# Redesigning a minibinder against a fatty acyl-CoA reductase

Target, a rosid fatty acyl-CoA reductase, possibly a single domain: MDQSESILGYLHNKTILITGATGFLGMVLVEKILRVQPNVKRLYLLLRAPDAKSATYRMNNEILGKELFKVLRETRGEDFDSFVSQKVIALPGDIGFENLGMKDVVLMENMCNEIQIIVNSAANTKFDER

Starting design, a 93-residue minibinder: MENIMEKFFEFILEIAEELDLTDEQKKGVENFADILVAILAIAKSKNSKLVKKIIKQIQKTYKAAKKAPSSEEAGKIGFKYAKKIMKIVKKAQ

Folding the sequences together gives this model.
Amino acid sequence: MDQSESILGYLHNKTILITGATGFLGMVLVEKILRVQPNVKRLYLLLRAPDAKSATYRMNNEILGKELFKVLRETRGEDFDSFVSQKVIALPGDIGFENLGMKDVVLMENMCNEIQIIVNSAANTKFDER
Amino acid sequence: MENIMEKFFEFILEIAEELDLTDEQKKGVENFADILVAILAIAKSKNSKLVKKIIKQIQKTYKAAKKAPSSEEAGKIGFKYAKKIMKIVKKAQ
């Protein structure tokens, strides 16, 4: 029996890869998922950055630090940082490069084994983002 | 598969109603819904081979859309590849 007929039920305990997460639509999607389905298992955000530390810094400042996330921060309070560190993982990579630009083959393989949903939100940023 | 696509569209369109967005932001959300940026549903079970196939199609979509002469042409390319991806997912289920 399919227990995920609602969109919220469909997202429950799922591992999701999101491309284009620094775009407006990507950011609002991340915020809405975390706010309305906190039991999502994990969100992988593919971000252009030279390493994992830089990718995480970019995520915190360019995505999670935006005004859009004010309600989620207020709702979770002191739990916010713990919640997002467990749920959201920034991946240093580039959709245009082989293996998503990820040099860590083991990480790439593990990610592919866990992903259940892929959201491609990068399609509308073509000319302005060279 | 189509049912999930429609539900995800509604989920995204609700954002425009929930956030009291500026006109520019609303247009961005509507363009997303109109262009049909593919929401890729992997089967209920994990399948790394399928994931890799879909990632490759997304990369092809990105490369083709990057070369498009206009937003309209890029959207048509996105729609074309989204249909291909949905067929791949359907066959794997």

Let's look at the site. The binder's first helix lies against the target's I7, L11, L29 and K32, and its third helix runs past the target's I95, C112, N113 and I118. Every structure and binding effect here is a prediction, plausible but unmeasured. We compare each mutant with the best design so far.

## 1. F8→D/F11→L/S48→G

We begin with the binder's F8, which rests on the target's I7, L29 and V119, and its F11, nestled among the target's I7, L11, L29, K32, I33 and V36. Binder S48 hydrogen-bonds to target N113. The mutant ranks lower, and its placement is uncertain. Putting a charge into an oily patch is a plausible cause, though any of the mutations could contribute.

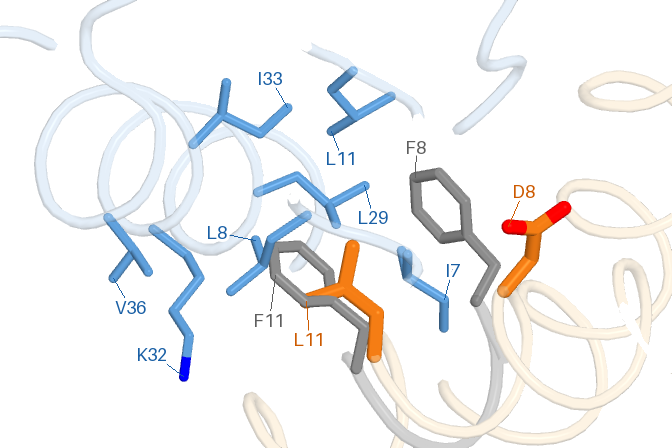
F11→L and F8→D near target I7, L11 and L29, with old side chains gray, new ones orange and target residues blue. Each close-up shows one of several predicted models, with close polar atoms joined by dashes; the description keeps to bonds found in a majority of the models.

## 2. F32→Y/I39→L

Binder F32 touches target L25 and S121, while binder I39 grazes target I118. The ranking is essentially unchanged, so we keep the starting design. The tyrosine retains target L25 and trades S121 for F127, and the leucine stays peripheral. Both conservative swaps seem tolerated.

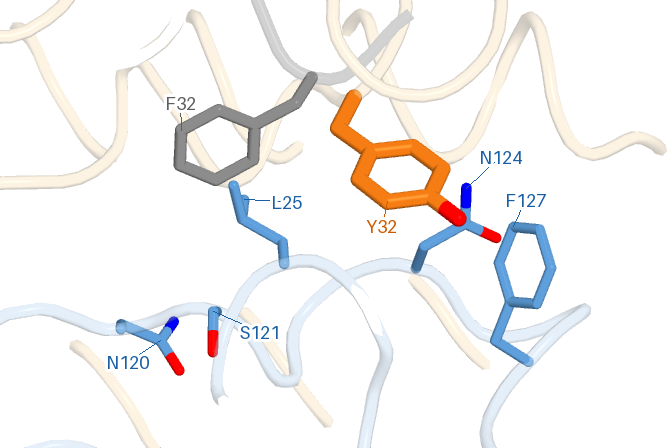
F32→Y beside target L25, S121 and F127.

## 3. F11→L/A41→K

Here the binder's well-surrounded F11 changes alongside A41, which only brushes target Y10 and Q116. The modelled interface deteriorates. Leucine reaches the target's I7, L29 and K32 but misses L11, I33 and V36, and the lysine finds no lasting partner. The smaller side chain probably underfills the pocket.

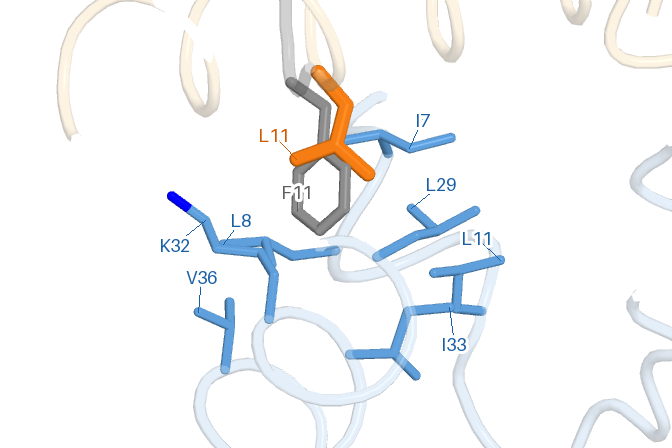
F11→L among target I7, L11, L29, K32, I33 and V36.

## 4. F11→N/K66→N/P69→E

Binder F11 leaves its pocket again, now together with K66, which has no stable contact, and P69, which skims target F127. This is a poorer predicted binder. Asparagine 11 keeps only target I7, and binder E14 loses its salt bridge to target K32. A small polar group is likely a poor substitute for a ring in these hydrophobic surroundings.

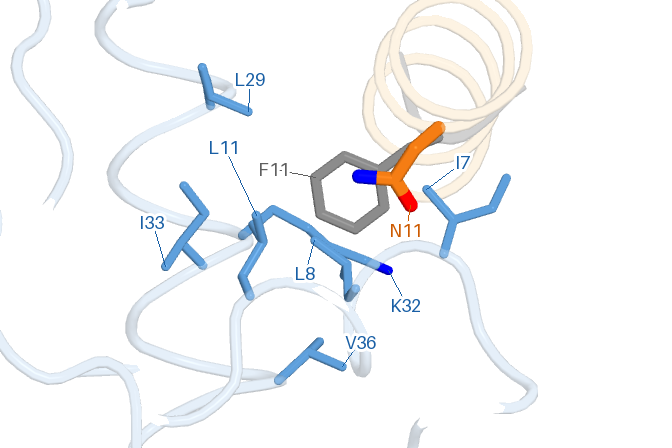
F11→N with target I7, L11, L29 and K32.

## 5. F11→M/E14→D/I55→V

Besides F11, we change the binder's E14, paired with target K32, and I55, which leans on target L100. The mutant scores below the best design so far. Methionine touches only target I7 and L8, aspartate loses the salt bridge, and valine keeps its partner. Hydrophobicity alone may not suffice at position 11, but the shortened acid could also be responsible.

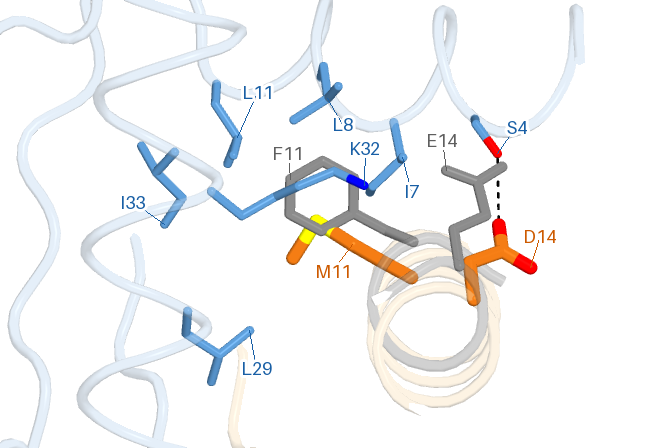
F11→M and E14→D near target I7, L8 and K32.

## 6. F32→W/I42→Y/I54→M

The binder's F32 meets target L25 and S121, its I42 lightly touches target Y10 and Q116, and its I54 sits against target I118. Predicted binding holds about level, and the mutations are not kept. Tryptophan still meets target L25, methionine still meets I118, and tyrosine remains at the margin. The extra bulk apparently adds little.

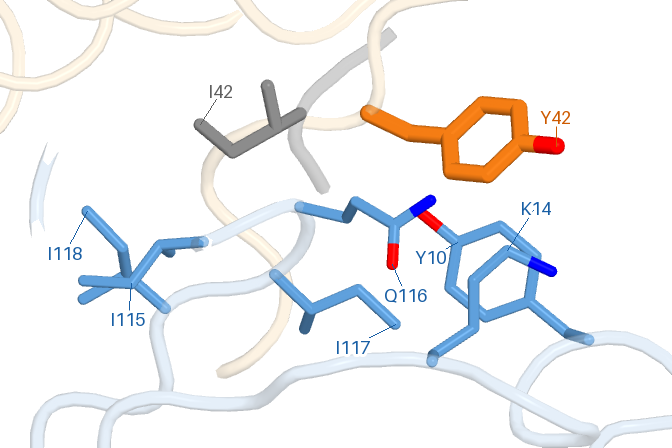
I42→Y near target Y10, K14 and Q116.

## 7. Q25→L/S48→W/S71→L

Binder S48 lies against target C112 and hydrogen-bonds to N113, whereas binder Q25 and S71 make glancing contacts, with target F24 and with K126 and F127 respectively. These mutations are predicted to weaken binding. Tryptophan spreads over target M108, E109 and C112, and leucine 71 settles on F127. But the serine's hydrogen bond is gone, as is binder K52's salt bridge to target E109, and those losses may outweigh the new packing.

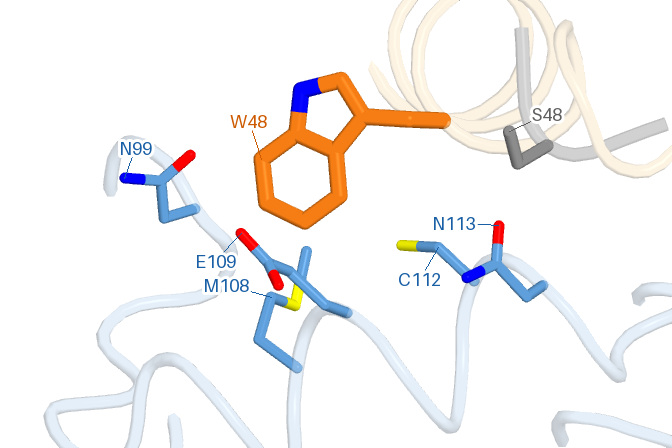
S48→W beside target M108, E109, C112 and N113.

## 8. A68→V/P69→T/S70→W

Now we move to a binder loop where A68, P69 and S70 all brush target F127. The mutant ranks lower. None of the replacements holds on to the target. Such light contacts explain little, so perhaps the loop's shape suffers without its proline.

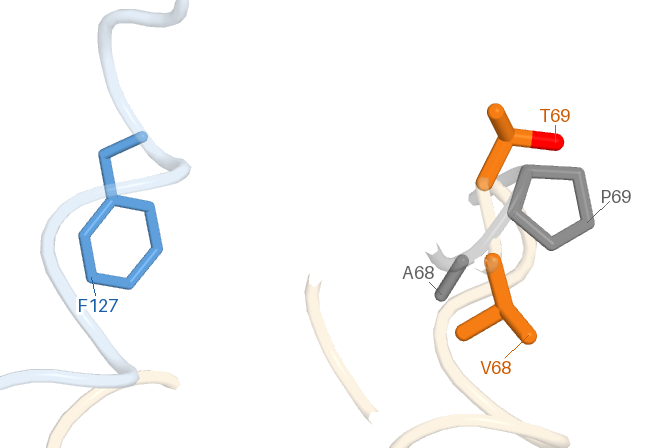
P69→T and A68→V near target F127.

## 9. F11→E/L40→Y/S48→R

We return to the binder's pocket residue F11 and to S48, the partner of target N113, adding L40, which skirts target Q116 to I118. The result scores below the best design so far. Tyrosine makes a backbone hydrogen bond with target I118, and arginine forms a salt bridge with target E109. Glutamate, however, hardly engages the pocket, and binder E14 and E18 both lose their bridges to target K32. The damage around the first helix probably dominates.

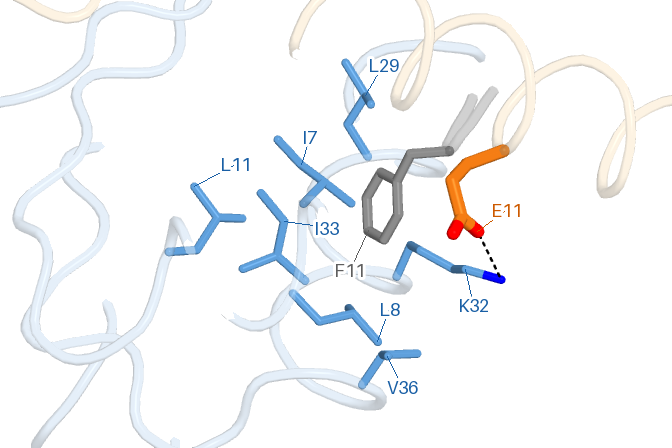
F11→E with target I7, L29 and K32.

## 10. K7→H/F8→L/E14→L

All three positions are on the binder's first helix: K7 hydrogen-bonds to the backbone of target E5, F8 contacts target I7, L29 and V119, and E14 pairs with target K32. The modelled interface deteriorates. Histidine and leucine 8 touch only target I7, and leucine 14 has no regular partner. Polar anchoring and hydrophobic coverage shrink together, so we cannot single out a cause.

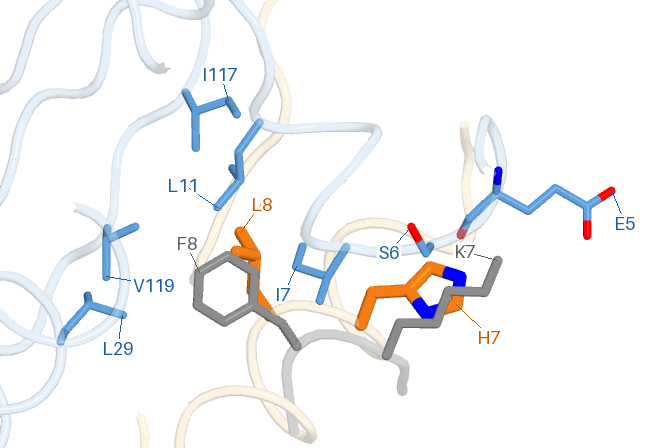
K7→H and F8→L near target E5, I7, L29 and V119.

## 11. V51→E/S71→W

Binder V51 is tucked against target C112 and I115, and binder S71 just reaches target K126 and F127. This mutant ranks far lower, with no reliable binding geometry. Burying a carboxylate at position 51 could be costly, and the bulky tryptophan might crowd the target.

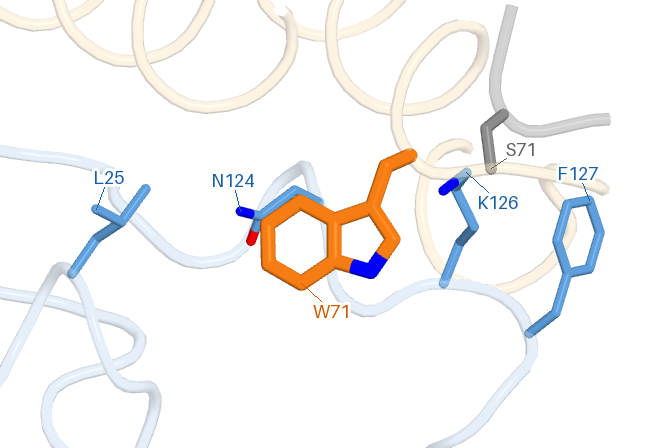
S71→W near target K126 and F127, with the mutant laid onto the earlier design's pose.

## 12. L40→I/I54→P

Binder L40 runs loosely alongside target Q116 to I118, and binder I54 presses on I118 from the third helix. We get a poorer predicted binder that cannot be placed with confidence. Proline lacks the backbone NH that a helix relies on, making it the likelier culprit.

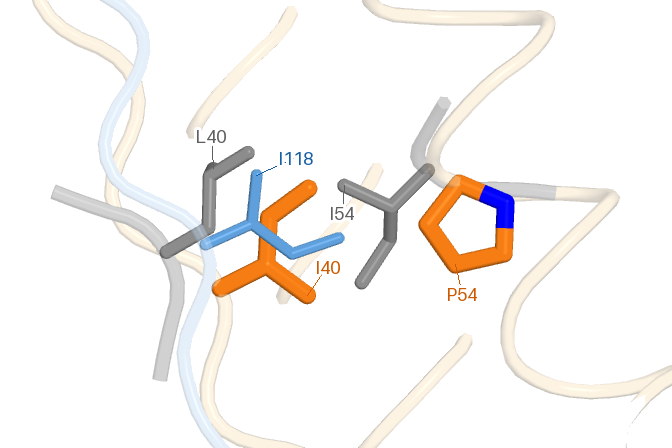
L40→I and I54→P around target I118.

## 13. N47→M/K63→R

Binder N47 has no consistent contact, and binder K63 only grazes target G96. The pair is predicted to weaken binding. Methionine brushes target C112 and I115, and arginine stays near G96. Next door, binder S48 loses its hold on target N113, so the cost may be indirect.

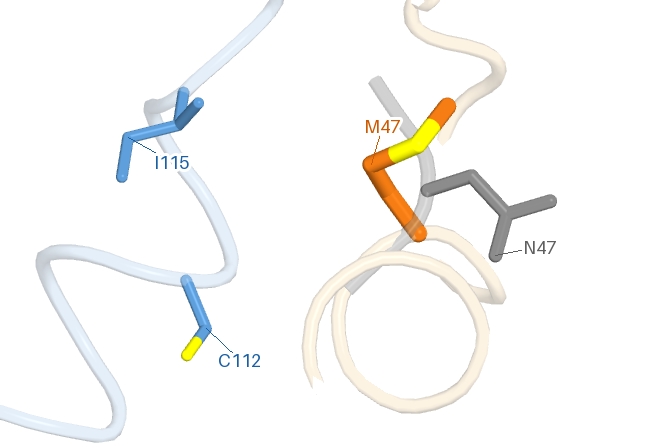
N47→M near target C112 and I115.

## 14. L19→Y/Q59→R

Binder L19 rests on target V28 and L68, while binder Q59 hydrogen-bonds to the backbone of target I95 and F97. The modelled interface improves, and this becomes the best design so far. Tyrosine keeps both hydrophobic partners and adds hydrogen bonds to target E31 and R35. Arginine gives up the glutamine's hydrogen bonds but lies along target G96, F97 and E98, where its charge may suit the acid. Either mutation could supply the gain, and we carry both forward.

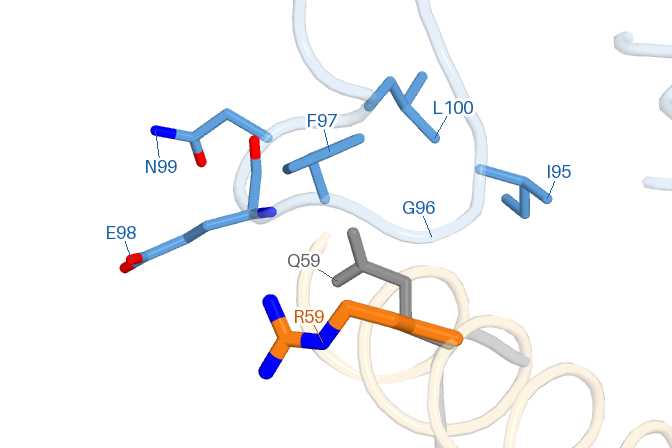
Q59→R along target I95, G96, F97 and E98.

## 15. E18→D/L36→G

Binder E18 forms salt bridges with target K32 and R35, and binder L36 lightly touches target N120. The mutant scores about level with the best design so far, which stays in place. Aspartate keeps only the bridge to target K32, and glycine makes no lasting contact. The link to target R35 therefore looks dispensable.

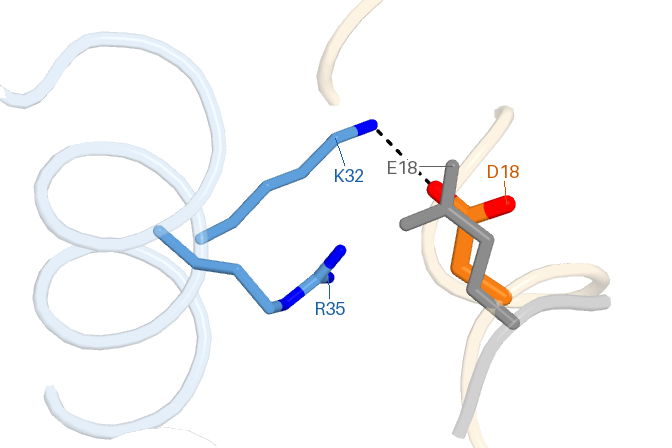
E18→D with target K32 and R35.

## 16. F11→Y/I54→F/I58→Y

Binder F11 occupies its pocket beside target L29 and I33, binder I54 meets target I118, and binder I58 meets target I95 and N120. The mutant is a far poorer predicted binder, and no dependable pose emerges. Each replacement is larger and two add hydroxyls, so crowding or buried polarity is a reasonable guess.

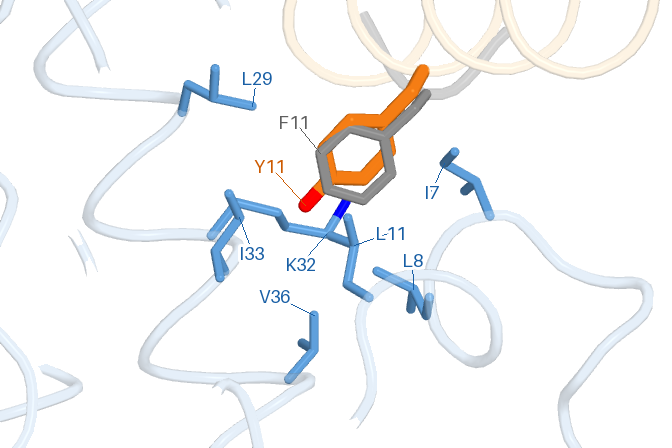
F11→Y among target I7, L29, I33 and V36.

## 17. E14→L/Y62→R/A65→N

Binder E14 pairs with target K32, binder Y62 covers target I95 and G96, and binder A65 skims target K126. The ranking falls sharply, leaving the binder's position unresolved. Leucine cannot form the salt bridge, and arginine would replace an aromatic ring with a positive charge near target R48. Both could matter.

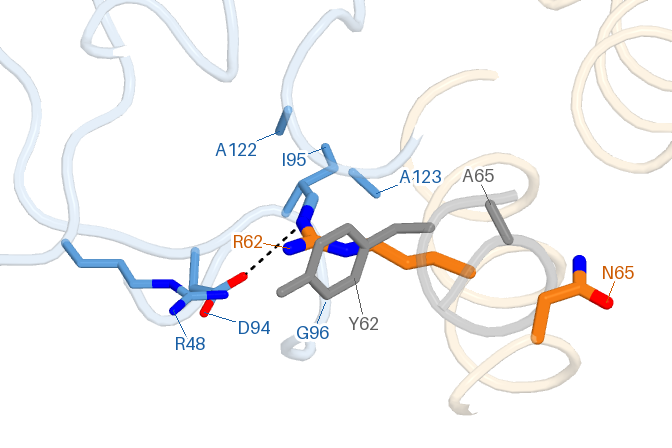
Y62→R and A65→N near target R48, I95 and G96.

## 18. F32→L/N47→R/V51→T

In the best design so far, binder F32 has no persistent contact, binder N47 grazes target C112, and binder V51 sits against target C112 and I115. These mutations are predicted to strengthen binding greatly, and we keep all three. Arginine extends over target N113 and Q116, while threonine stays against C112 and hydrogen-bonds to its backbone. Leucine makes no stable contact. Threonine's valine-like size and added hydroxyl seem well suited here, but the credit belongs to the set.

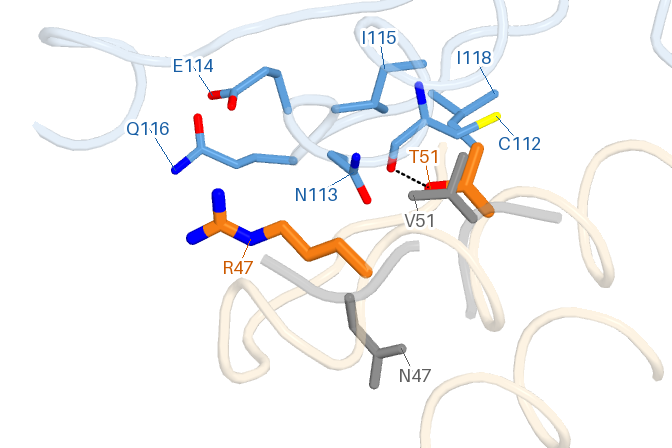
V51→T and N47→R beside target C112, N113 and Q116.

## What the target wants

The best design overall carries L19→Y/F32→L/N47→R/V51→T/Q59→R and ranks far above the start, with a confidently modelled interface.

Final design: MENIMEKFFEFILEIAEEYDLTDEQKKGVENLADILVAILAIAKSKRSKLTKKIIKQIRKTYKAAKKAPSSEEAGKIGFKYAKKIMKIVKKAQ

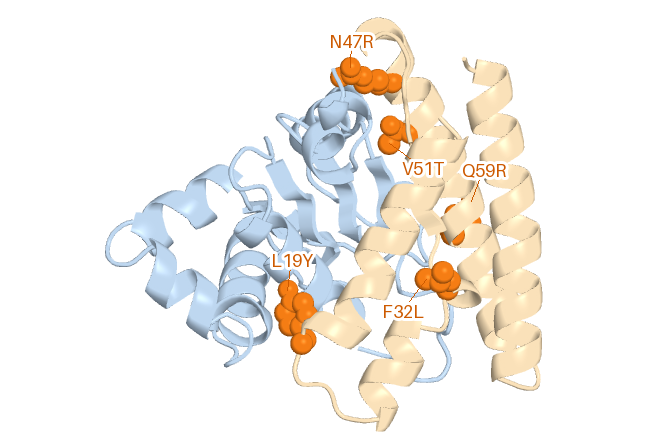
The final complex, with the target pale blue, the binder pale orange and the side chains that differ from the start as orange spheres.

On the binder's first helix, the predictions favor F8 and F11 against the hydrophobic patch around target I7, with acids at 14 and 18 facing target K32. Every mutant replacing F11 ranks lower, although each has other mutations too. Just beyond, binder Y19 combines packing with hydrogen bonds to target E31 and R35.

In the middle, binder L36, A38 and L40 pair their backbones with target N120, I118 and Q116. On the third helix, the models favor a long basic R47 and small hydroxyl-bearing S48 and T51 around target C112 and N113. Binder I54, I55 and I58 supply aliphatic packing, while binder R59 and Y62 cover the target's I95 to E98 loop.

The predictions argue against shrinking the aromatic anchors, putting charges into hydrophobic contacts, placing proline in the third helix or enlarging several packed residues at once. They favor keeping the existing packing and adding polar contacts along its edges.